The target was a Nif11 domain-containing protein from the Terrabacteria group.

Target sequence: MATVEELVKQYETDKDLQNEIAKILADGKVSAMEFISFCKKHDVAISLDELPKYLEQAKALGFNIK

Starting minibinder sequence: DEAEAAAAAEGLSASARRMMRLLMLLQMLETRRLKRMLASGDASERERRRKRSVVRIFERIESSPKFRRFARRIMREAQ

Predicted complex (target, then binder):
């Protein structure tokens, strides 16, 4: 399971990772589907039961979720 | 307000806070990447306008007091 710190270090040299992140954040919006797929690919633990609560908090902070 | 941000963070499980922290970091990285591309001067005028528009959106979110207070709290907890 990759930590957030490991992903940030990897990001600076990994073009594929950069493109994955750009895809999640295309056009200034957050793709929930692409974010979930990203988490699964990189073994970031996610709780689908809590996803609605997570999305509401993200919207409250100003994220534009699609 | 710090009390409101603390309450919102405490209302999230450790998993949800981890996902939120990750999303905040991913947006900050993408903002930085877009700014570097704009500084390079290689993109067409149309592409630069689009990238500036996206950067403007991300900077508005990232500069808001609510976002900054929440970010400080969850980044501090991860340290």
């Amino acid at each position: 399971m990759a930590t957030v710190e490991e992903l940030v270090k990897q990001y600076e040299t990994d073009k594929d990772l950069q493109n994955e992140i750009a895809k999640i954040l295309a056009d200034g919006k957050v793709s929930a589907m692409e974010f979930i797929s990203f988490c699964k690919k990189h073994d970031v633990a996610i709780s689908l039961d809590e996803l609605p609560k997570y999305l509401e908090q993200a919207k409250a902070l100003g994220f534009n979720i699609k | 307000d710090e009390a409101e941000a603390a309450a919102a963070a405490e209302g999230l499980s450790a998993s949800a806070r981890r996902m939120m922290r990750l999303l905040m970091l991913l947006q900050m990285l993408e903002t930085r990447r877009l700014k570097r591309m704009l500084a390079s001067g290689d993109a067409s005028e149309r592409e630069r306008r689009r990238k500036r528009s996206v950067v403007r959106i991300f900077e508005r979110i990232e500069s808001s007091p609510k976002f900054r207070r929440f970010a400080r709290r969850i980044m501090r907890e991860a340290q």

All structures and binding outcomes here were predicted by computer, and none was measured in an assay.

The first variant combined R36E in binder helix 2 with I57D in helix 3. Predicted affinity was about level with the starting design, which remained the reference, the best design so far. R36 had formed a salt bridge with target E12 and I57 had rested on target G28, whereas neither acidic replacement held a steady contact. New hydrogen bonds from binder S13, S15 and R18 may have offset the losses.

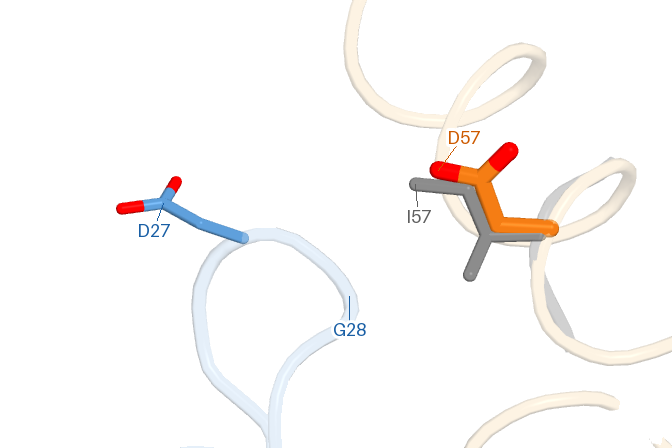
I57D near target D27 and G28, with the old side chain in gray, the new one in orange and target residues in blue. In every panel, a dashed line is a polar contact in that particular model; the description keeps to bonds found in a majority of the models.

V54T, in helix 3, also left predicted affinity essentially unchanged and was not kept. Valine had packed against the target's loop residues D27 and G28. Threonine, similar in shape but with a hydroxyl replacing one methyl, only grazed them, suggesting that this contact contributed little.

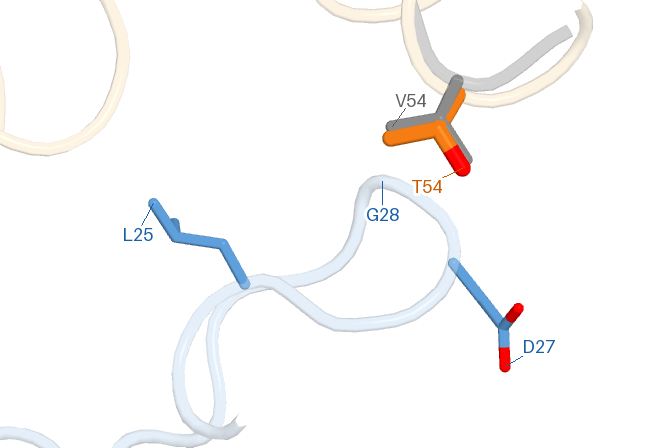
V54T beside target L25, D27 and G28.

Pairing G11S in helix 1 with S15T in helix 2 gave a better predicted binder, and it became the reference. Position 11 kept its backbone hydrogen bond to target K53. Threonine, with its extra methyl, packed against target A45, I46 and S47, which serine had only brushed. Binder S13 and M19 also gained backbone hydrogen bonds with target E50 and Y54, respectively. This variant alone could not show which swap helped.

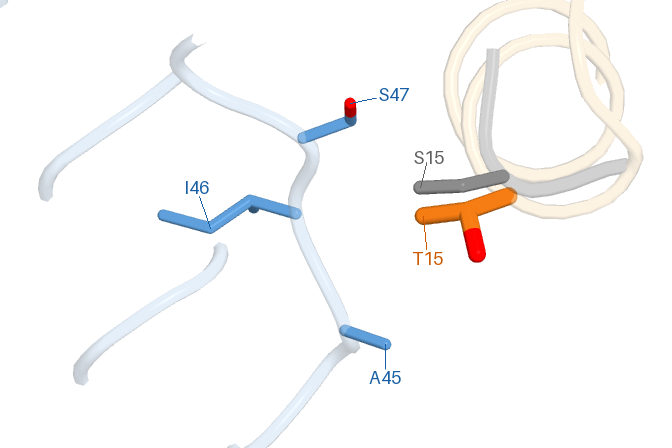
S15T beside target A45, I46 and S47.

With M20P and R33A, both in helix 2, the design was predicted to bind far more weakly. No reliable bound arrangement emerged. M20 had lain against target Y54, Q57, A58 and L61, while R33 had made only glancing contact. Proline removes a long hydrophobic side chain and lacks the amide hydrogen a helix needs, making it the likelier cause, though the swaps were not separated.

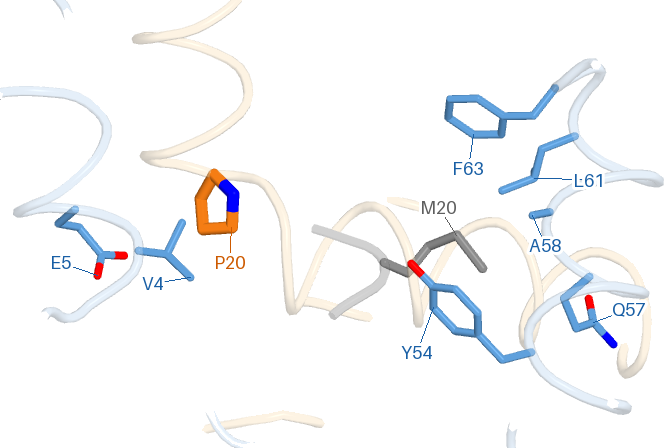
M20P, laid onto the earlier design's pose, with target V4, E5, Y54, Q57, A58, L61 and F63.

T15S together with A78E, in helix 4, made a poorer predicted binder. Serine traded threonine's packing for a hydrogen bond to the backbone of target A45. At position 78, a barely engaged alanine became a negative charge close to target E5. Repulsion was a plausible cost, but either swap could have contributed.

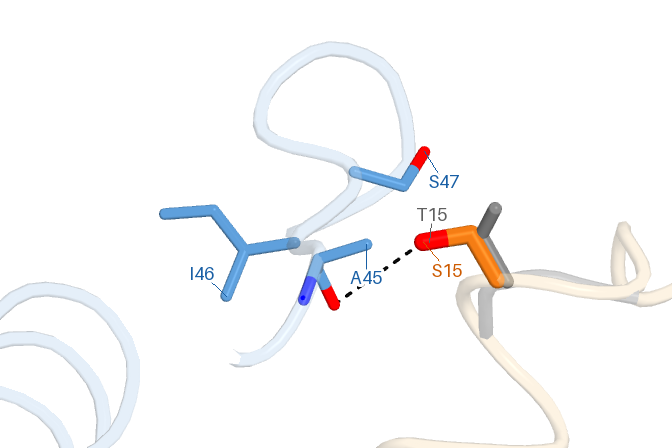
T15S near target A45, I46 and S47.

Predicted affinity was lower with M19W in helix 2 and I61M in helix 3. M19 had packed on target I46 and Y54 and made a backbone hydrogen bond with the latter. Tryptophan lay against target F35, Y54 and L55 instead, and binder T15 lost part of its packing, so the bulky ring may have displaced this end of the helix. Methionine at 61 reached target F63 as well as G62. Neither swap could be blamed individually.

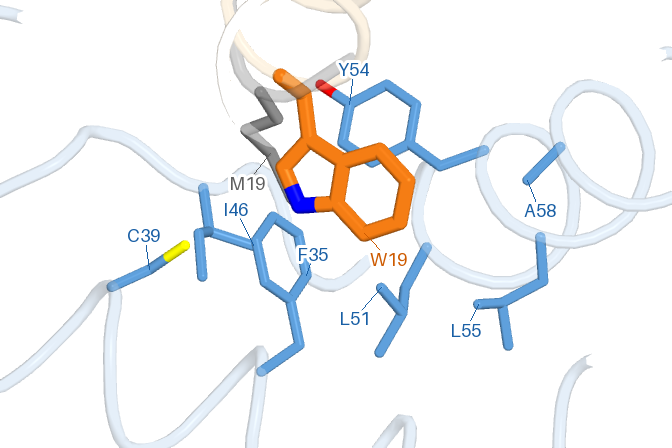
M19W among target F35, C39, I46, L51, Y54, L55 and A58.

L26F, in the middle of helix 2, was predicted to bind more weakly. Phenylalanine kept leucine's contacts with target I21, F35 and F38 and added I24. However, binder M19 lost its hydrogen bond with target Y54, and binder M20 lost contact with target L61. The larger ring seemed to fit this hydrophobic site only by shifting the rest of the helix.

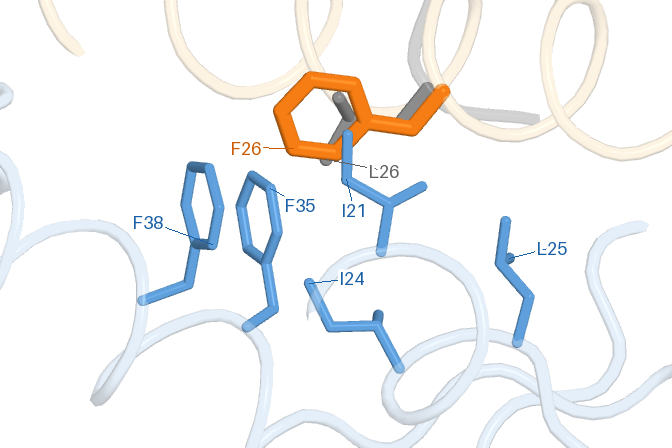
L26F among target I21, I24, L25, F35 and F38.

I61Q on its own produced a poorer predicted binder. Isoleucine had packed on target G62, and glutamine touched both G62 and F63, as methionine had. The extra reach brought no benefit, perhaps because a compact, branched hydrophobic side chain suited this spot better than a long, flexible one.

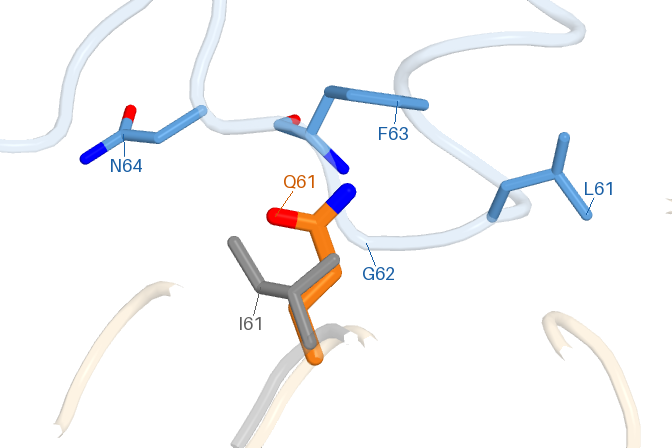
I61Q beside target L61, G62, F63 and N64.

Swapping in histidine with E30H, in helix 2, made no real difference to predicted affinity, and the reference stood. Histidine packed on target A22 and L25 just as glutamate had. The position apparently did not depend on a negative charge.

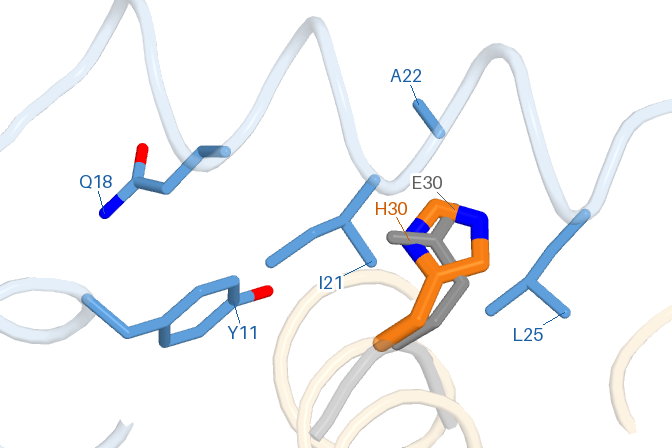
E30H near target Y11, Q18, I21, A22 and L25.

T15S, now alone, was predicted to bind more tightly and became the new reference. Serine gave up threonine's packing and only skimmed target I46, but binder A16 now packed on I46, and binder M19 reached target F35 and C39. Although a few other contacts were lost, the smaller residue may have let its neighbors settle against this hydrophobic patch. The result also pointed to A78E as the liability in the earlier pair.

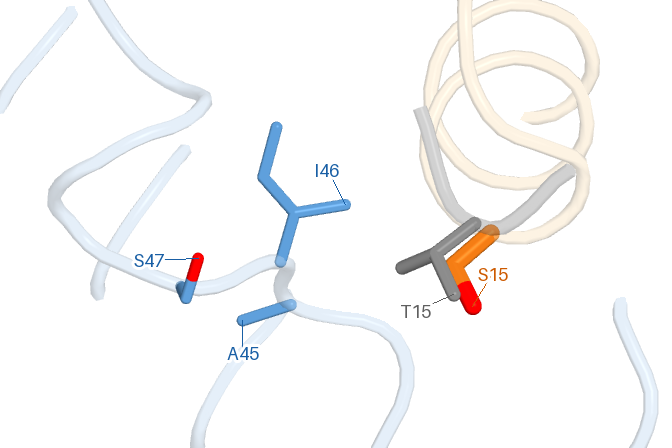
T15S with target A45, I46 and S47.

Predicted affinity was far lower with F70W, in helix 4. Tryptophan packed on target L61 as phenylalanine had, so the contacts did not explain the drop. The larger ring may have been hard to accommodate among the binder's own helices.

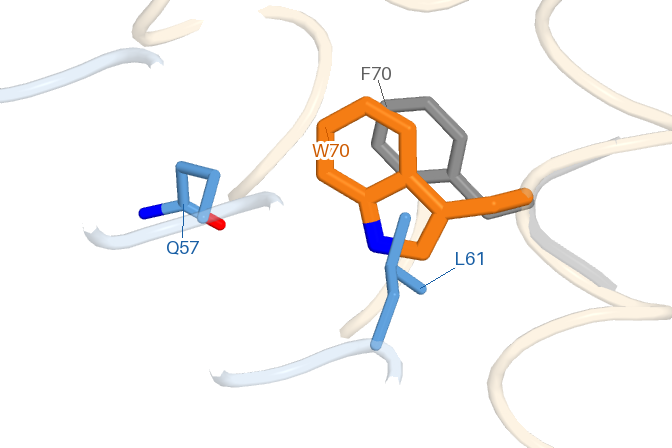
F70W beside target Q57 and L61.

The variant carrying E30P in helix 2 and F67H in helix 4 was a much poorer predicted binder. It could not be placed on the target with confidence. E30 had packed on target A22 and L25, and F67 on target F63. Proline could have distorted the main binding helix, and the more polar histidine could have weakened a contact between aromatic rings, but their effects could not be separated.

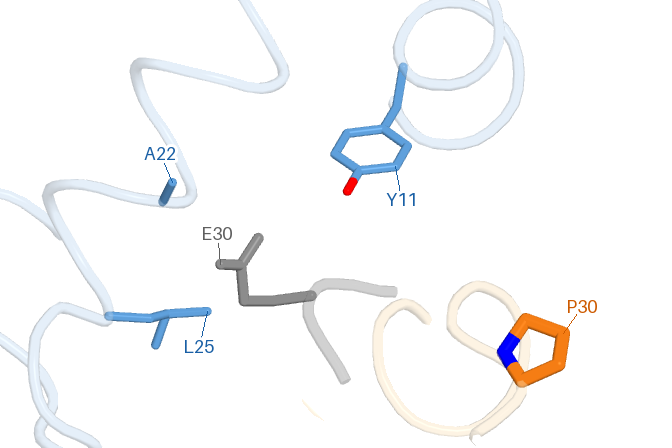
E30P, laid onto the earlier design's pose, with target Y11, A22 and L25.

R21V with E30T, both in helix 2, was likewise predicted to bind far more weakly. Again no dependable complex emerged. Valine could not replace the salt bridge from R21 to target E5, and threonine offered less reach toward target A22 and L25. Both newcomers branch next to the backbone, which helices tend to disfavor, so lost charge and a less stable helix were both possible causes.

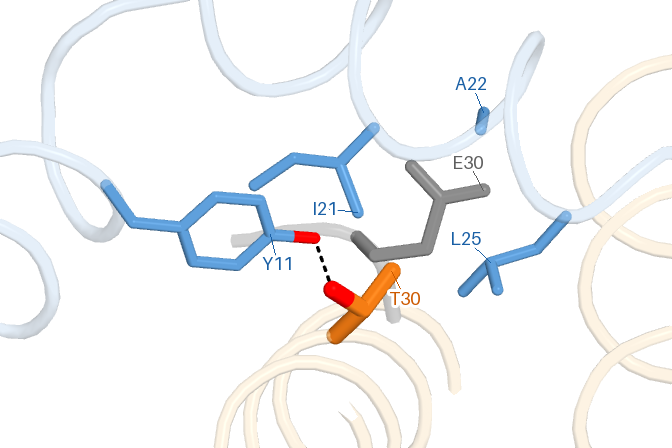
E30T near target Y11, I21, A22 and L25.

I61N resulted in lower predicted affinity. Asparagine still touched target G62, so the contact alone did not account for the decline. All three replacements tried here appeared in poorer variants, consistent with a preference for isoleucine's combination of shape and hydrophobicity, although methionine was never tried alone.

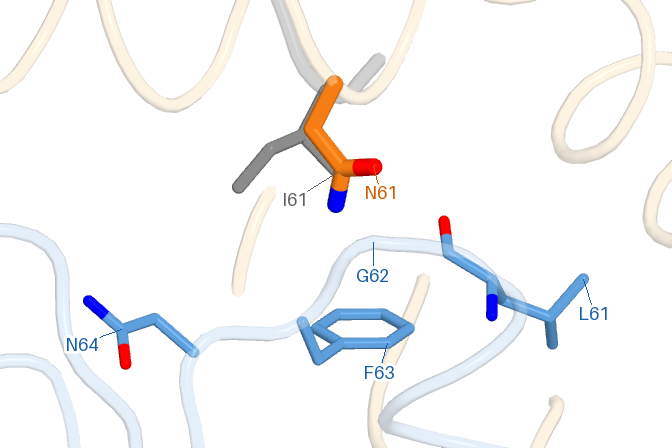
I61N beside target L61, G62, F63 and N64.

The single swap R21H gave a far poorer predicted binder. Histidine, shorter than arginine and mostly uncharged, lost the salt bridge to target E5 and scarcely reached target V4. Binder R18 also lost contact with target V4, and binder L25 and L29 with target V8. Together with the R21V variant, this suggested that the salt bridge anchored helix 2 against the target's first helix.

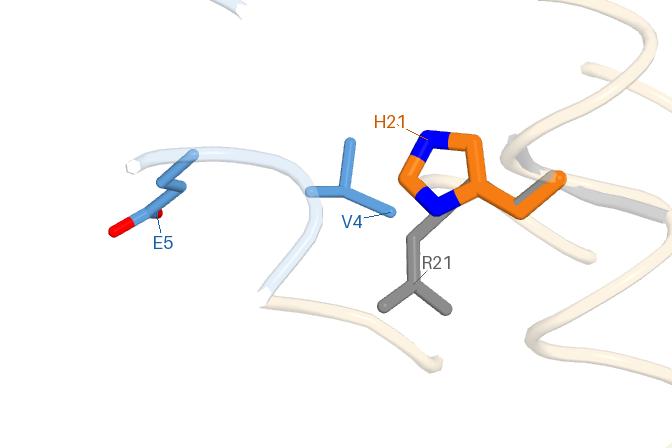
R21H near target V4 and E5.

S64F, in the loop between helices 3 and 4, sent predicted affinity far lower. Serine had only brushed target L61, whereas phenylalanine packed on target G62. Meanwhile, binder A16, R18 and M19 lost contacts with target I46, V4 and C39, respectively. A large ring in this turn may have disturbed the loop or tilted the binder.

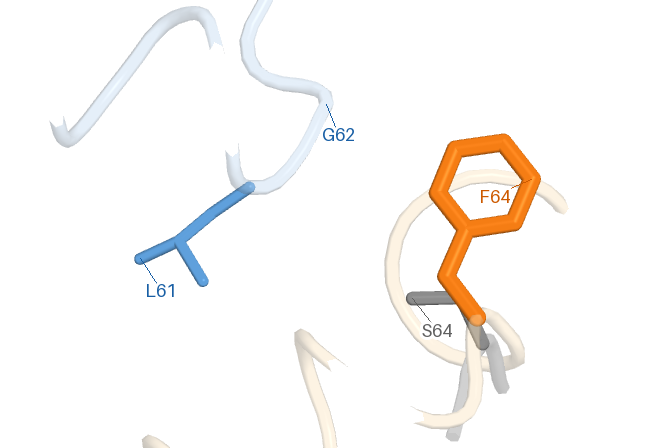
S64F beside target L61 and G62.

The best design overall was the reference established by T15S alone: DEAEAAAAAESLSASARRMMRLLMLLQMLETRRLKRMLASGDASERERRRKRSVVRIFERIESSPKFRRFARRIMREAQ

It was a far better predicted binder than the starting design, with a confidently modelled interface. Because position 15 had returned to serine, G11S was its only net change and so accounted for the gain. Position 11 made the same backbone hydrogen bond to target K53 throughout, which left the reason unclear. Serine may have steadied the end of helix 1, where glycine allowed more flexibility.

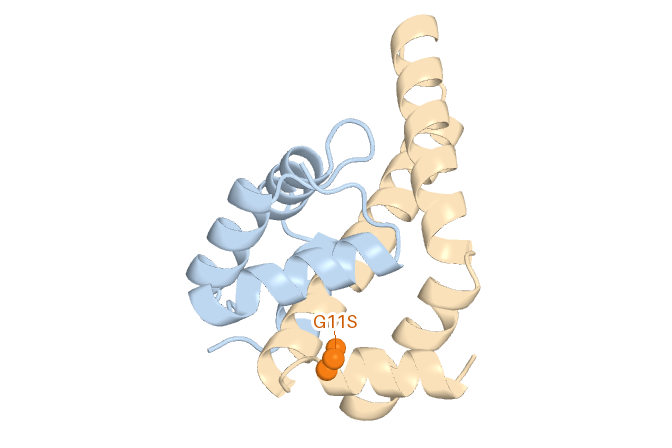
The final complex, with the target in pale blue, the binder in pale orange and the side chain that differs from the start as orange spheres.

For this target, the predictions favored an unbroken helix 2 with a hydrophobic face of moderate bulk. Binder M19 lay against target F35, C39, I46 and Y54, binder M20 against target Y54, A58 and L61, and binder L26 against target I21 and F38. Binder L22, L23, M24, L25 and L29 completed that face, though they were never varied. Arginine was favored at 21 to pair with target E5, and serine at 11, 15 and 64. Around target L61, G62 and F63, the preferred binder residues were I61 and F70, with F67 supported less directly. Positions 30 and 54 tolerated histidine and threonine, and 36 and 57 accepted acidic residues together.

The predictions argued against larger rings at 26, 64 and 70, polar amides at 61, and losing the arginine at 21. On evidence from paired swaps, they also disfavored proline within helix 2, tryptophan at 19 and a negative charge near target E5.